# Mutations in a minibinder against a nucleoside triphosphate pyrophosphatase

The target was a nucleoside triphosphate pyrophosphatase from Gammaproteobacteria, possibly a single domain of the protein.

Target sequence: MPTNKQLVLASSSPFRRSLLAQLLIEFTVIIPNIDESPQIGEMPWDLVERLSVAKAHAVLSKAPNSLIIGSDQVSVNDGVIVGKPSNRQDAINQLMAASGKTIDLFTGVALIDSDTGDTKSEVVKFSVDFRKLTLDMIDRYLIKEQPFGSCGSLQADGLGIALLNRLRGDDPTALIGLPLTVLVRMLEAADYQII

Starting 86-residue minibinder: SEVADRLRIEIVALLFRIHRAIAELFERGDDNALLREKLARLLRKARALDAAYVRISDDITPEEEAEIRRLLREFSAELAEIRREM

In silico complex, binder last:
């Protein structure tokens, strides 16, 4: 029997809002405020899973009779978590370090039933191969895209796709920040009717 | 193969351009229902193309490549028409 619960997206990301809207379902957005700092020794996949759950949990009291979606993403270069750049020079450094390499993105997605507390979470890996980048390419990209809110300075749903040679993963929505194929399965498992 | 890799980039780039157009309409509200439906239909076609590519081996035939490129041109033109109405 399909549930009558409401759907809530716990995110400040306009890209995640737009991705979720593609499912042609109604939902509301509540912006979470949490400490997103990594814990000591935390692996990237553990970090995004924990933060995805934490974001959904942070809006729990504001979302009765709801299924709450949280999500988080990090970029990983040679085993090192690469977050959002702190300034333009950091963005240059991040992109130079990614030049000619395969970069892994880990995206967590969590679903919490606000009435029962039942919590599900998944982590999706998506990898990209960067072109060899020159400083001139990076400079022009940064002027046009201003990707300072994106992990590793890669905004792939915009001009950032032009910096890439290869995409490694089944679901490109994971690259943007909300793995829709995984999310749909999670919602169906919670008796939320999508189709 | 490098051809297959380049084609996947082109397909996904198109998906992301459609997604961006949807995001722009989402911010406008219900007055754009017709454009929303046009974009949703275009998105479904582009997703089907990516899904079909994911099932194809790395050995894309010249016929498959030509068909994919034809569809990319067709979908890009449709997006451009929708964009002019936005």
């Amino acid at each position: 029997m399909p549930t009558n619960k409401q759907l809530v997206l716990a995110s400040s990301s306009p890209f995640r809002r737009s991705l979720l809207a593609q499912l042609l379902i109604e939902f509301t957005v509540i912006i979470p405020n949490i400490d997103e700092s990594p814990q000591i020794g935390e692996m990237p996949w553990d970090l995004v899973e924990r933060l995805s759950v934490a974001k959904a949990h942070a809006v729990l009291s504001k979302a009765p009779n709801s299924l709450i979606i949280g999500s988080d993403q990090v970029s990983v270069n040679d085993g090192v978590i690469v977050g959002k750049p702190s300034n333009r020079q950091d963005a240059i450094n991040q992109l130079m370090a990614a030049s000619g390499k395969t970069i892994d993105l880990f995206t967590g997605v969590a679903l919490i039933d606000s009435d029962t507390g039942d919590t599900k979470s998944e982590v999706v890996k998506f990898s990209v191969d960067f072109r060899k980048l020159t400083l001139d390419m990076i400079d022009r990209y940064l002027i046009k895209e201003q990707p300072f809110g994106s992990c590793g300075s890669l905004q792939a749903d915009g001009l950032g796709i032009a910096l890439l040679n290869r995409l490694r993963g089944d679901d490109p929505t994971a690259l943007i920040g909300l793995p829709l194929t995984v999310l749909v399965r999670m919602l169906e498992a919670a008796d939320y009717q999508i189709i | 193969s490098e051809v297959a890799d380049r084609l996947r980039i082109e397909i996904v780039a198109l998906l992301f351009r459609i997604h961006r157009a949807i995001a722009e309409l989402f911010e406008r509200g219900d007055d754009n229902a017709l454009l929303r439906e046009k974009l949703a239909r275009l998105l479904r076609k582009a997703r089907a193309l990516d899904a079909a590519y994911v099932r194809i081996s790395d050995d894309i035939t010249p016929e498959e490549e030509a068909e994919i490129r034809r569809l990319l041109r067709e979908f890009s033109a449709e997006l451009a028409e929708i964009r002019r109405e936005m």

The site comprised a helix carrying target S18 to Q22 and a patch of helix, strand and loop spanning target A156 to I176. The binder approached it with its first two helices. All structures and binding changes were computed, not measured, and reflect a model's assessment of each variant's interface. Each variant was built on and compared with the best design so far, called the baseline.

## 1. R8→Q

Binder R8, in helix 1, hydrogen-bonded to the backbone of target G169 and D170. Glutamine was strongly disfavored by the calculation, and no reliable complex emerged. The shorter, neutral side chain probably could not replace arginine's bonds to this loop.

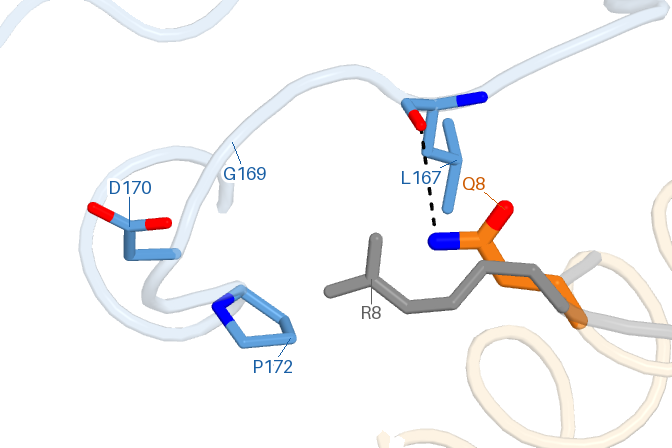
Binder R8→Q near target G169 and D170, with the old side chain gray, the new one orange and target residues blue. These views use one predicted model apiece and draw its polar contacts as dashes; the description keeps to bonds found in a majority of the models.

## 2. R20→L

Binder R20, in helix 1, only grazed target E145, Q155, D157 and G158. Predicted affinity decreased with leucine, which merely brushed target D157. The positive charge may have complemented this acidic surface even without close contact.

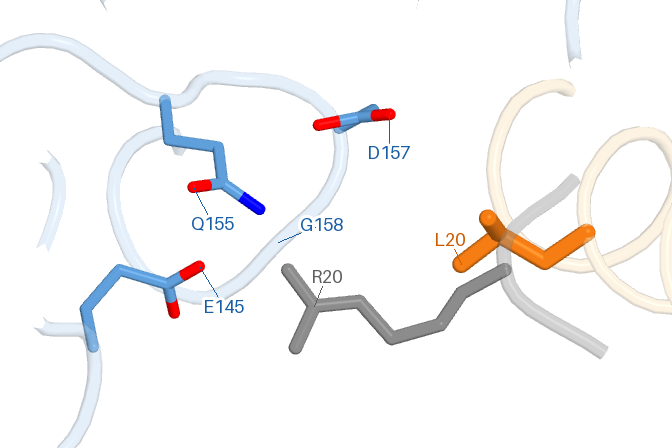
Binder R20→L beside target E145, Q155, D157 and G158.

## 3. R20→Y

Tyrosine replaced the same loosely contacting arginine and was predicted to bind worse. It packed against target D157 and hydrogen-bonded to it, but this apparently did not make up for the lost charge.

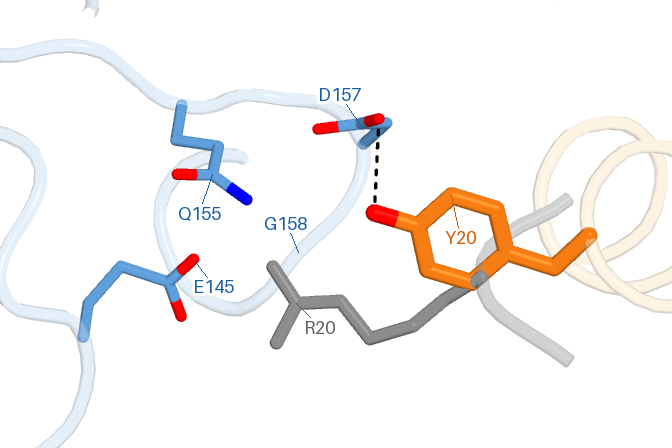
Binder R20→Y beside target E145, Q155, D157 and G158.

## 4. I9→M

Binder I9, in helix 1, lay against target I161 and L164 through L167. The calculation disfavored methionine. Its partners were the same, so the contacts did not explain the loss, though isoleucine's stiffer, branched shape may have fitted better.

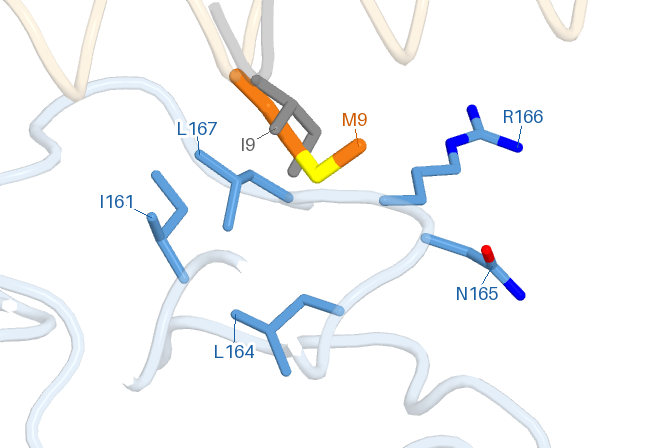
Binder I9→M against target I161 and L164 through L167.

## 5. L15→K

Binder L15, in helix 1, had no consistent contact with the target. With lysine, predicted affinity fell sharply and the binder's placement became uncertain. No lost contact accounted for this, but a charge near nonpolar target P172 may have been costly.

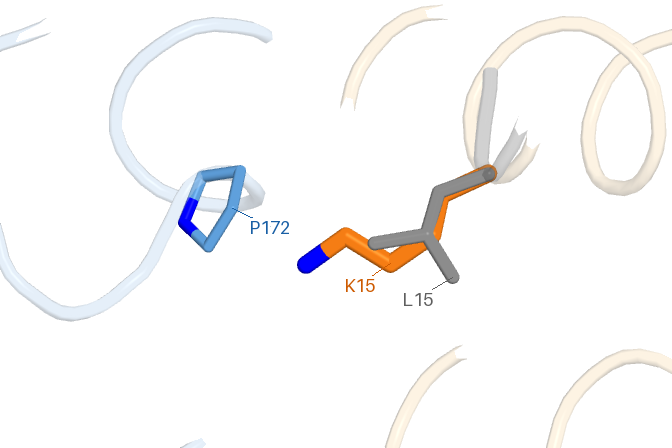
Binder L15→K near target P172, superposed on the baseline pose.

## 6. R8→V

Valine replaced the arginine that bonded to the backbone of target G169 and D170. This variant was predicted to bind much worse and had no dependable pose. Valine's short side chain cannot donate hydrogen bonds, a likely cause.

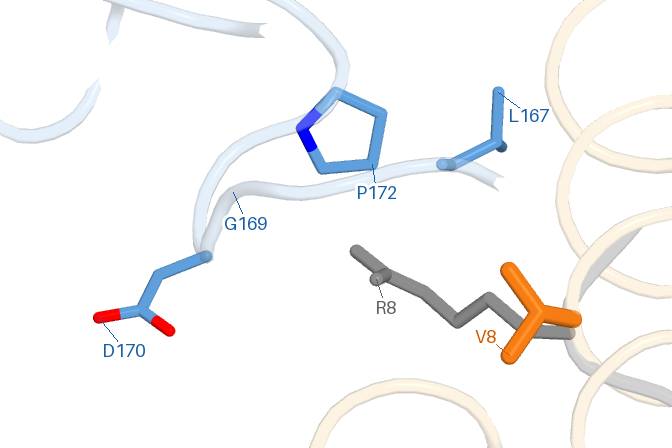
Binder R8→V near target G169 and D170, superposed on the baseline pose.

## 7. R8→F

Phenylalanine was next substituted for the loop-binding R8. The calculation heavily disfavored it and settled on no clear arrangement. Bulk alone seemed unable to stand in for arginine's charged, hydrogen-bonding tip.

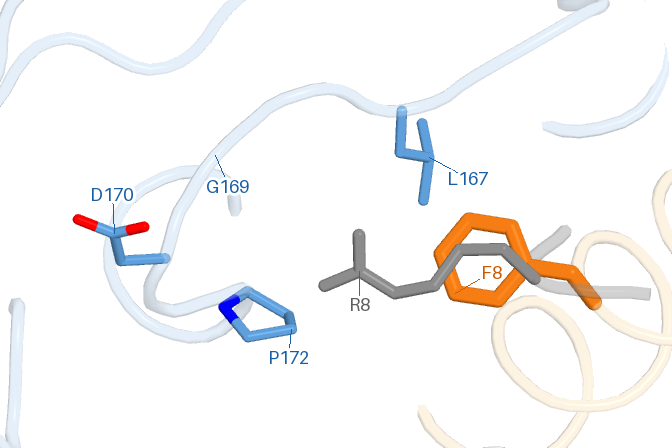
Binder R8→F near target L167, G169, D170 and P172.

## 8. R20→S

Serine replaced binder R20 at the fringe of target E145 and D157. Predicted affinity decreased, and the serine made no lasting target contact. Aliphatic, aromatic and small polar replacements had now all fallen short, pointing to charge as the useful property.

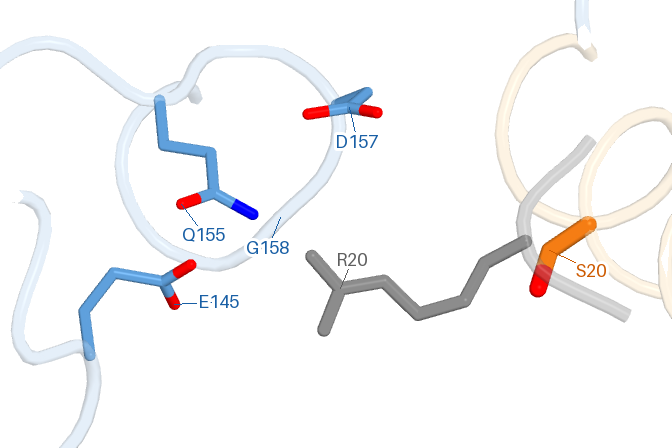
Binder R20→S beside target E145, Q155, D157 and G158.

## 9. F16→R

Binder F16, in helix 1, nestled among target A156, D157, I161, P172, L175 and I176. Arginine was predicted to bind far worse, with no credible docking. Despite target D157, this pocket was mostly nonpolar, and burying a charge there was probably unfavorable.

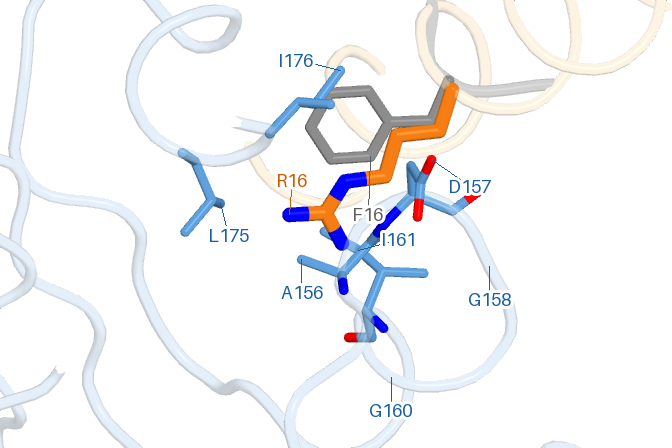
Binder F16→R among target A156, D157, I161, L175 and I176, superposed on the baseline pose.

## 10. I9→V

This mutation shortened binder I9, which packed on target I161 and L164 through L167. Valine was disfavored by the calculation. It no longer reached target L164, although binder R8 gained packing on target L167. Together with the methionine result, this suggested that both length and shape mattered.

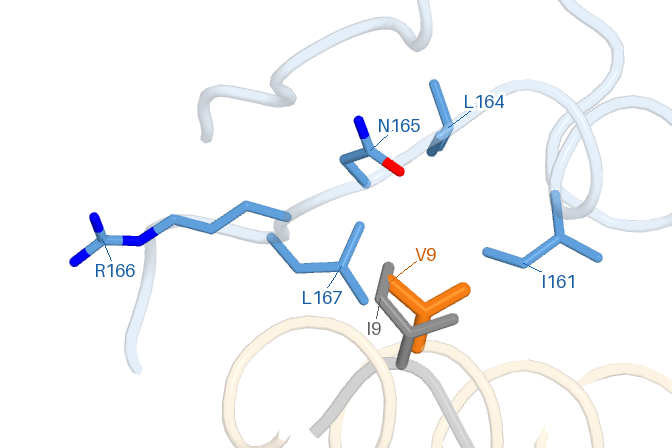
Binder I9→V against target I161 and L164 through L167.

## 11. R8→S

Serine took the place of R8, the hydrogen-bond donor to target G169 and D170. A steep drop in predicted affinity followed, again without a trustworthy pose. Like the other replacements, serine lacked arginine's combination of reach and charge, which this baseline appeared to need.

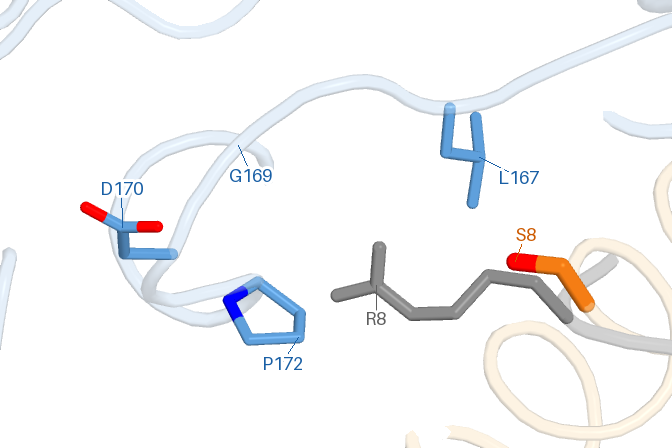
Binder R8→S near target L167, G169, D170 and P172.

## 12. F16→M

Methionine replaced binder F16 in the pocket lined by target A156, D157, I161, P172, L175 and I176. The variant was predicted to bind better and became the baseline.

M16 retained only target A156, D157 and I176. Elsewhere, binder R8 gained packing on target L167, binder L15 on target P172, and binder H19 on target F15. A flexible, still hydrophobic side chain may have let helix 1 settle more favorably.

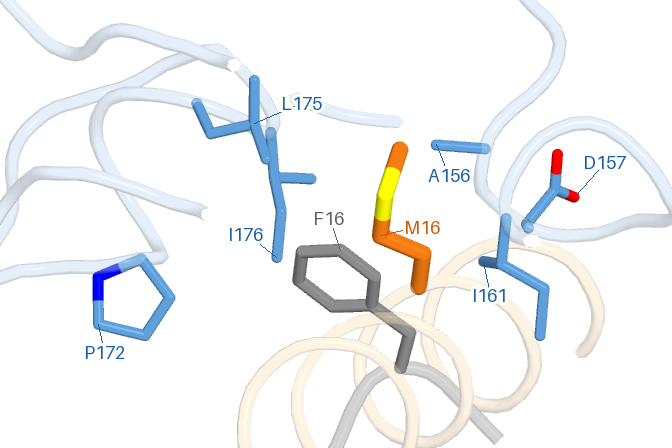
Binder F16→M among target A156, D157, I161, P172, L175 and I176.

## 13. F26→L

Binder F26, late in helix 1, rested on target R17, S18 and A21 and was changed to leucine. Predicted affinity increased greatly, and the mutation joined M16 in the baseline.

L26 packed on target R17 and formed a backbone hydrogen bond with it. New packing joined binder L15 to target I176, binder L43 to target A21, and binder A46 to target Q22. Meanwhile, binder R8 lost target L167 and its bonds to target G169 and D170. Removing the ring probably let the binder shift toward the target helix, making those bonds dispensable.

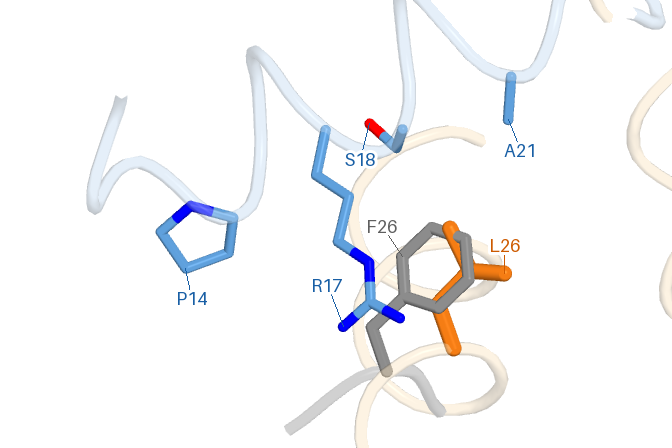
Binder F26→L beside target P14, R17, S18 and A21.

## 14. D5→L

Binder D5, early in helix 1, packed against target R166 and formed a salt bridge with it. Leucine was strongly disfavored by the calculation, leaving the binding mode unresolved. The charge pair had likely anchored this end of the helix.

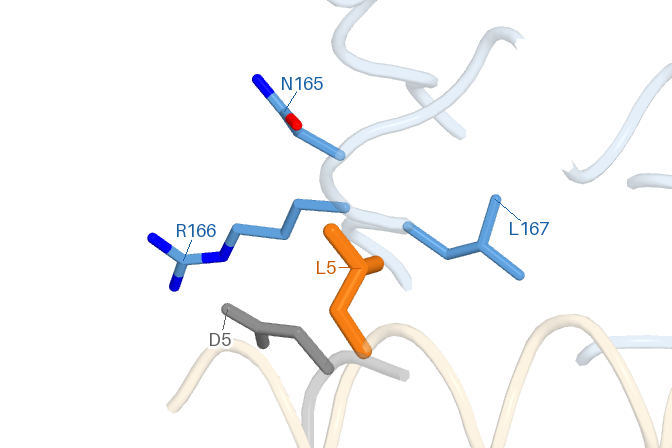
Binder D5→L near target N165, R166 and L167, superposed on the baseline pose.

## 15. V54→M

Binder V54, in helix 2, made only glancing contact with target D170. Methionine left predicted affinity essentially unchanged and was not kept. It reached target D171, but binder Y53 lost its packing on target D170, so the effects may have canceled.

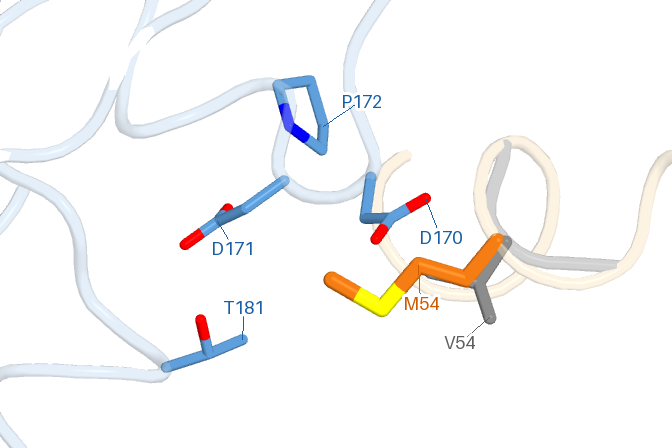
Binder V54→M near target D170, D171, P172 and T181.

## 16. R47→A

Binder R47, in helix 2, packed on target Q22 and L24. The alanine variant was predicted to bind about as well, and the baseline stood. A47 scarcely reached target Q22, while binder A46 and Y53 lost packing on target Q22 and D170, respectively. These contacts apparently contributed little.

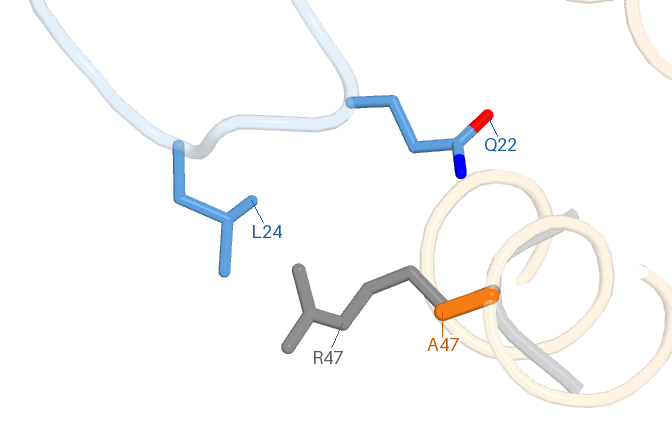
Binder R47→A beside target Q22 and L24.

## 17. R17→Y

Binder R17, in helix 1, leaned on target D157. The calculation was indifferent to tyrosine, which was not carried forward. Y17 packed on target G158 instead. Binder V12 gained target I161 and binder R20 formed a salt bridge with target E145, while binder H19 lost a backbone hydrogen bond with target S18. The exchanges seemed to balance.

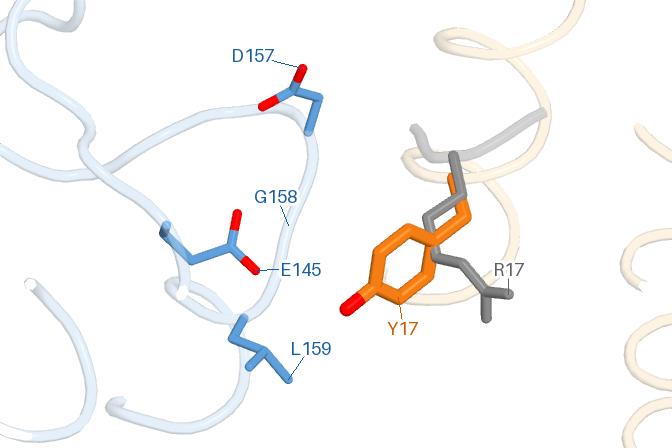
Binder R17→Y near target E145, D157, G158 and L159.

## 18. M16→W

Binder M16 contacted target A156, D157 and I176. With tryptophan, predicted affinity held roughly steady, so methionine stayed. W16 kept those partners and added target F15 and L175. The pocket evidently had room for a large ring, so methionine's earlier advantage was unlikely to be a simple matter of size.

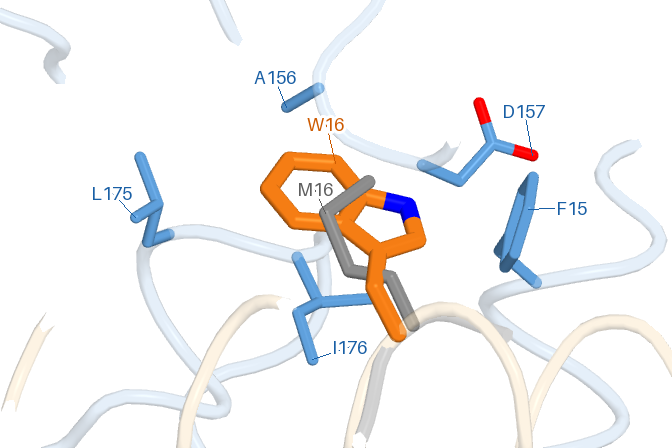
Binder M16→W among target F15, A156, D157, L175 and I176.

## Final design and preferences of the site

The best design was variant 13, carrying F16→M and F26→L. It was predicted to bind far better than the starting design, and its interface was modeled with confidence.

Final sequence: SEVADRLRIEIVALLMRIHRAIAELLERGDDNALLREKLARLLRKARALDAAYVRISDDITPEEEAEIRRLLREFSAELAEIRREM

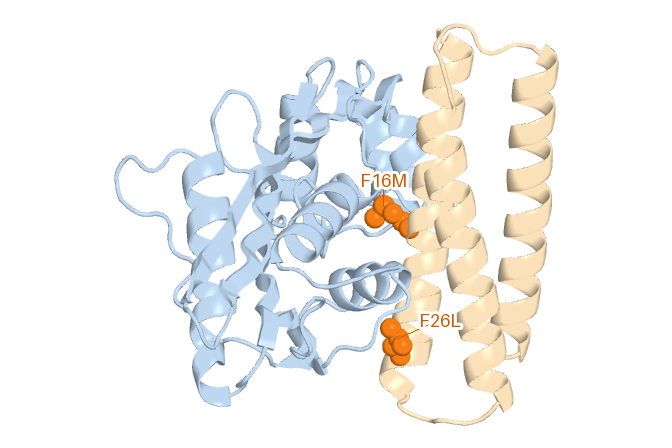
The final complex, with the target pale blue, the binder pale orange and the mutated side chains as orange spheres.

The predictions favored a hydrophobic face on binder helix 1, flanked by complementary charges. They preferred isoleucine at position 9 against target I161 and L167, leucine over lysine at 15 near target P172 and I176, and methionine or tryptophan at 16. At position 26, beside target R17, leucine was much preferred to phenylalanine.

Among charged binder residues, the calculation favored D5 opposite target R166 and R20 near target D157, with which it formed a salt bridge in the final model. R8 was best retained: every replacement was strongly disfavored in the starting design, although none was tested after its bonds to the target loop disappeared. Binder H19 and D50 hydrogen-bonded to target Q22 but were never varied, while positions 17, 47 and 54 each tolerated the one substitution tried.

The predictions argued against placing positive charge at binder positions 15 or 16, removing it at 8 or 20, losing the acid at 5, or assuming that added contacts alone would improve a design.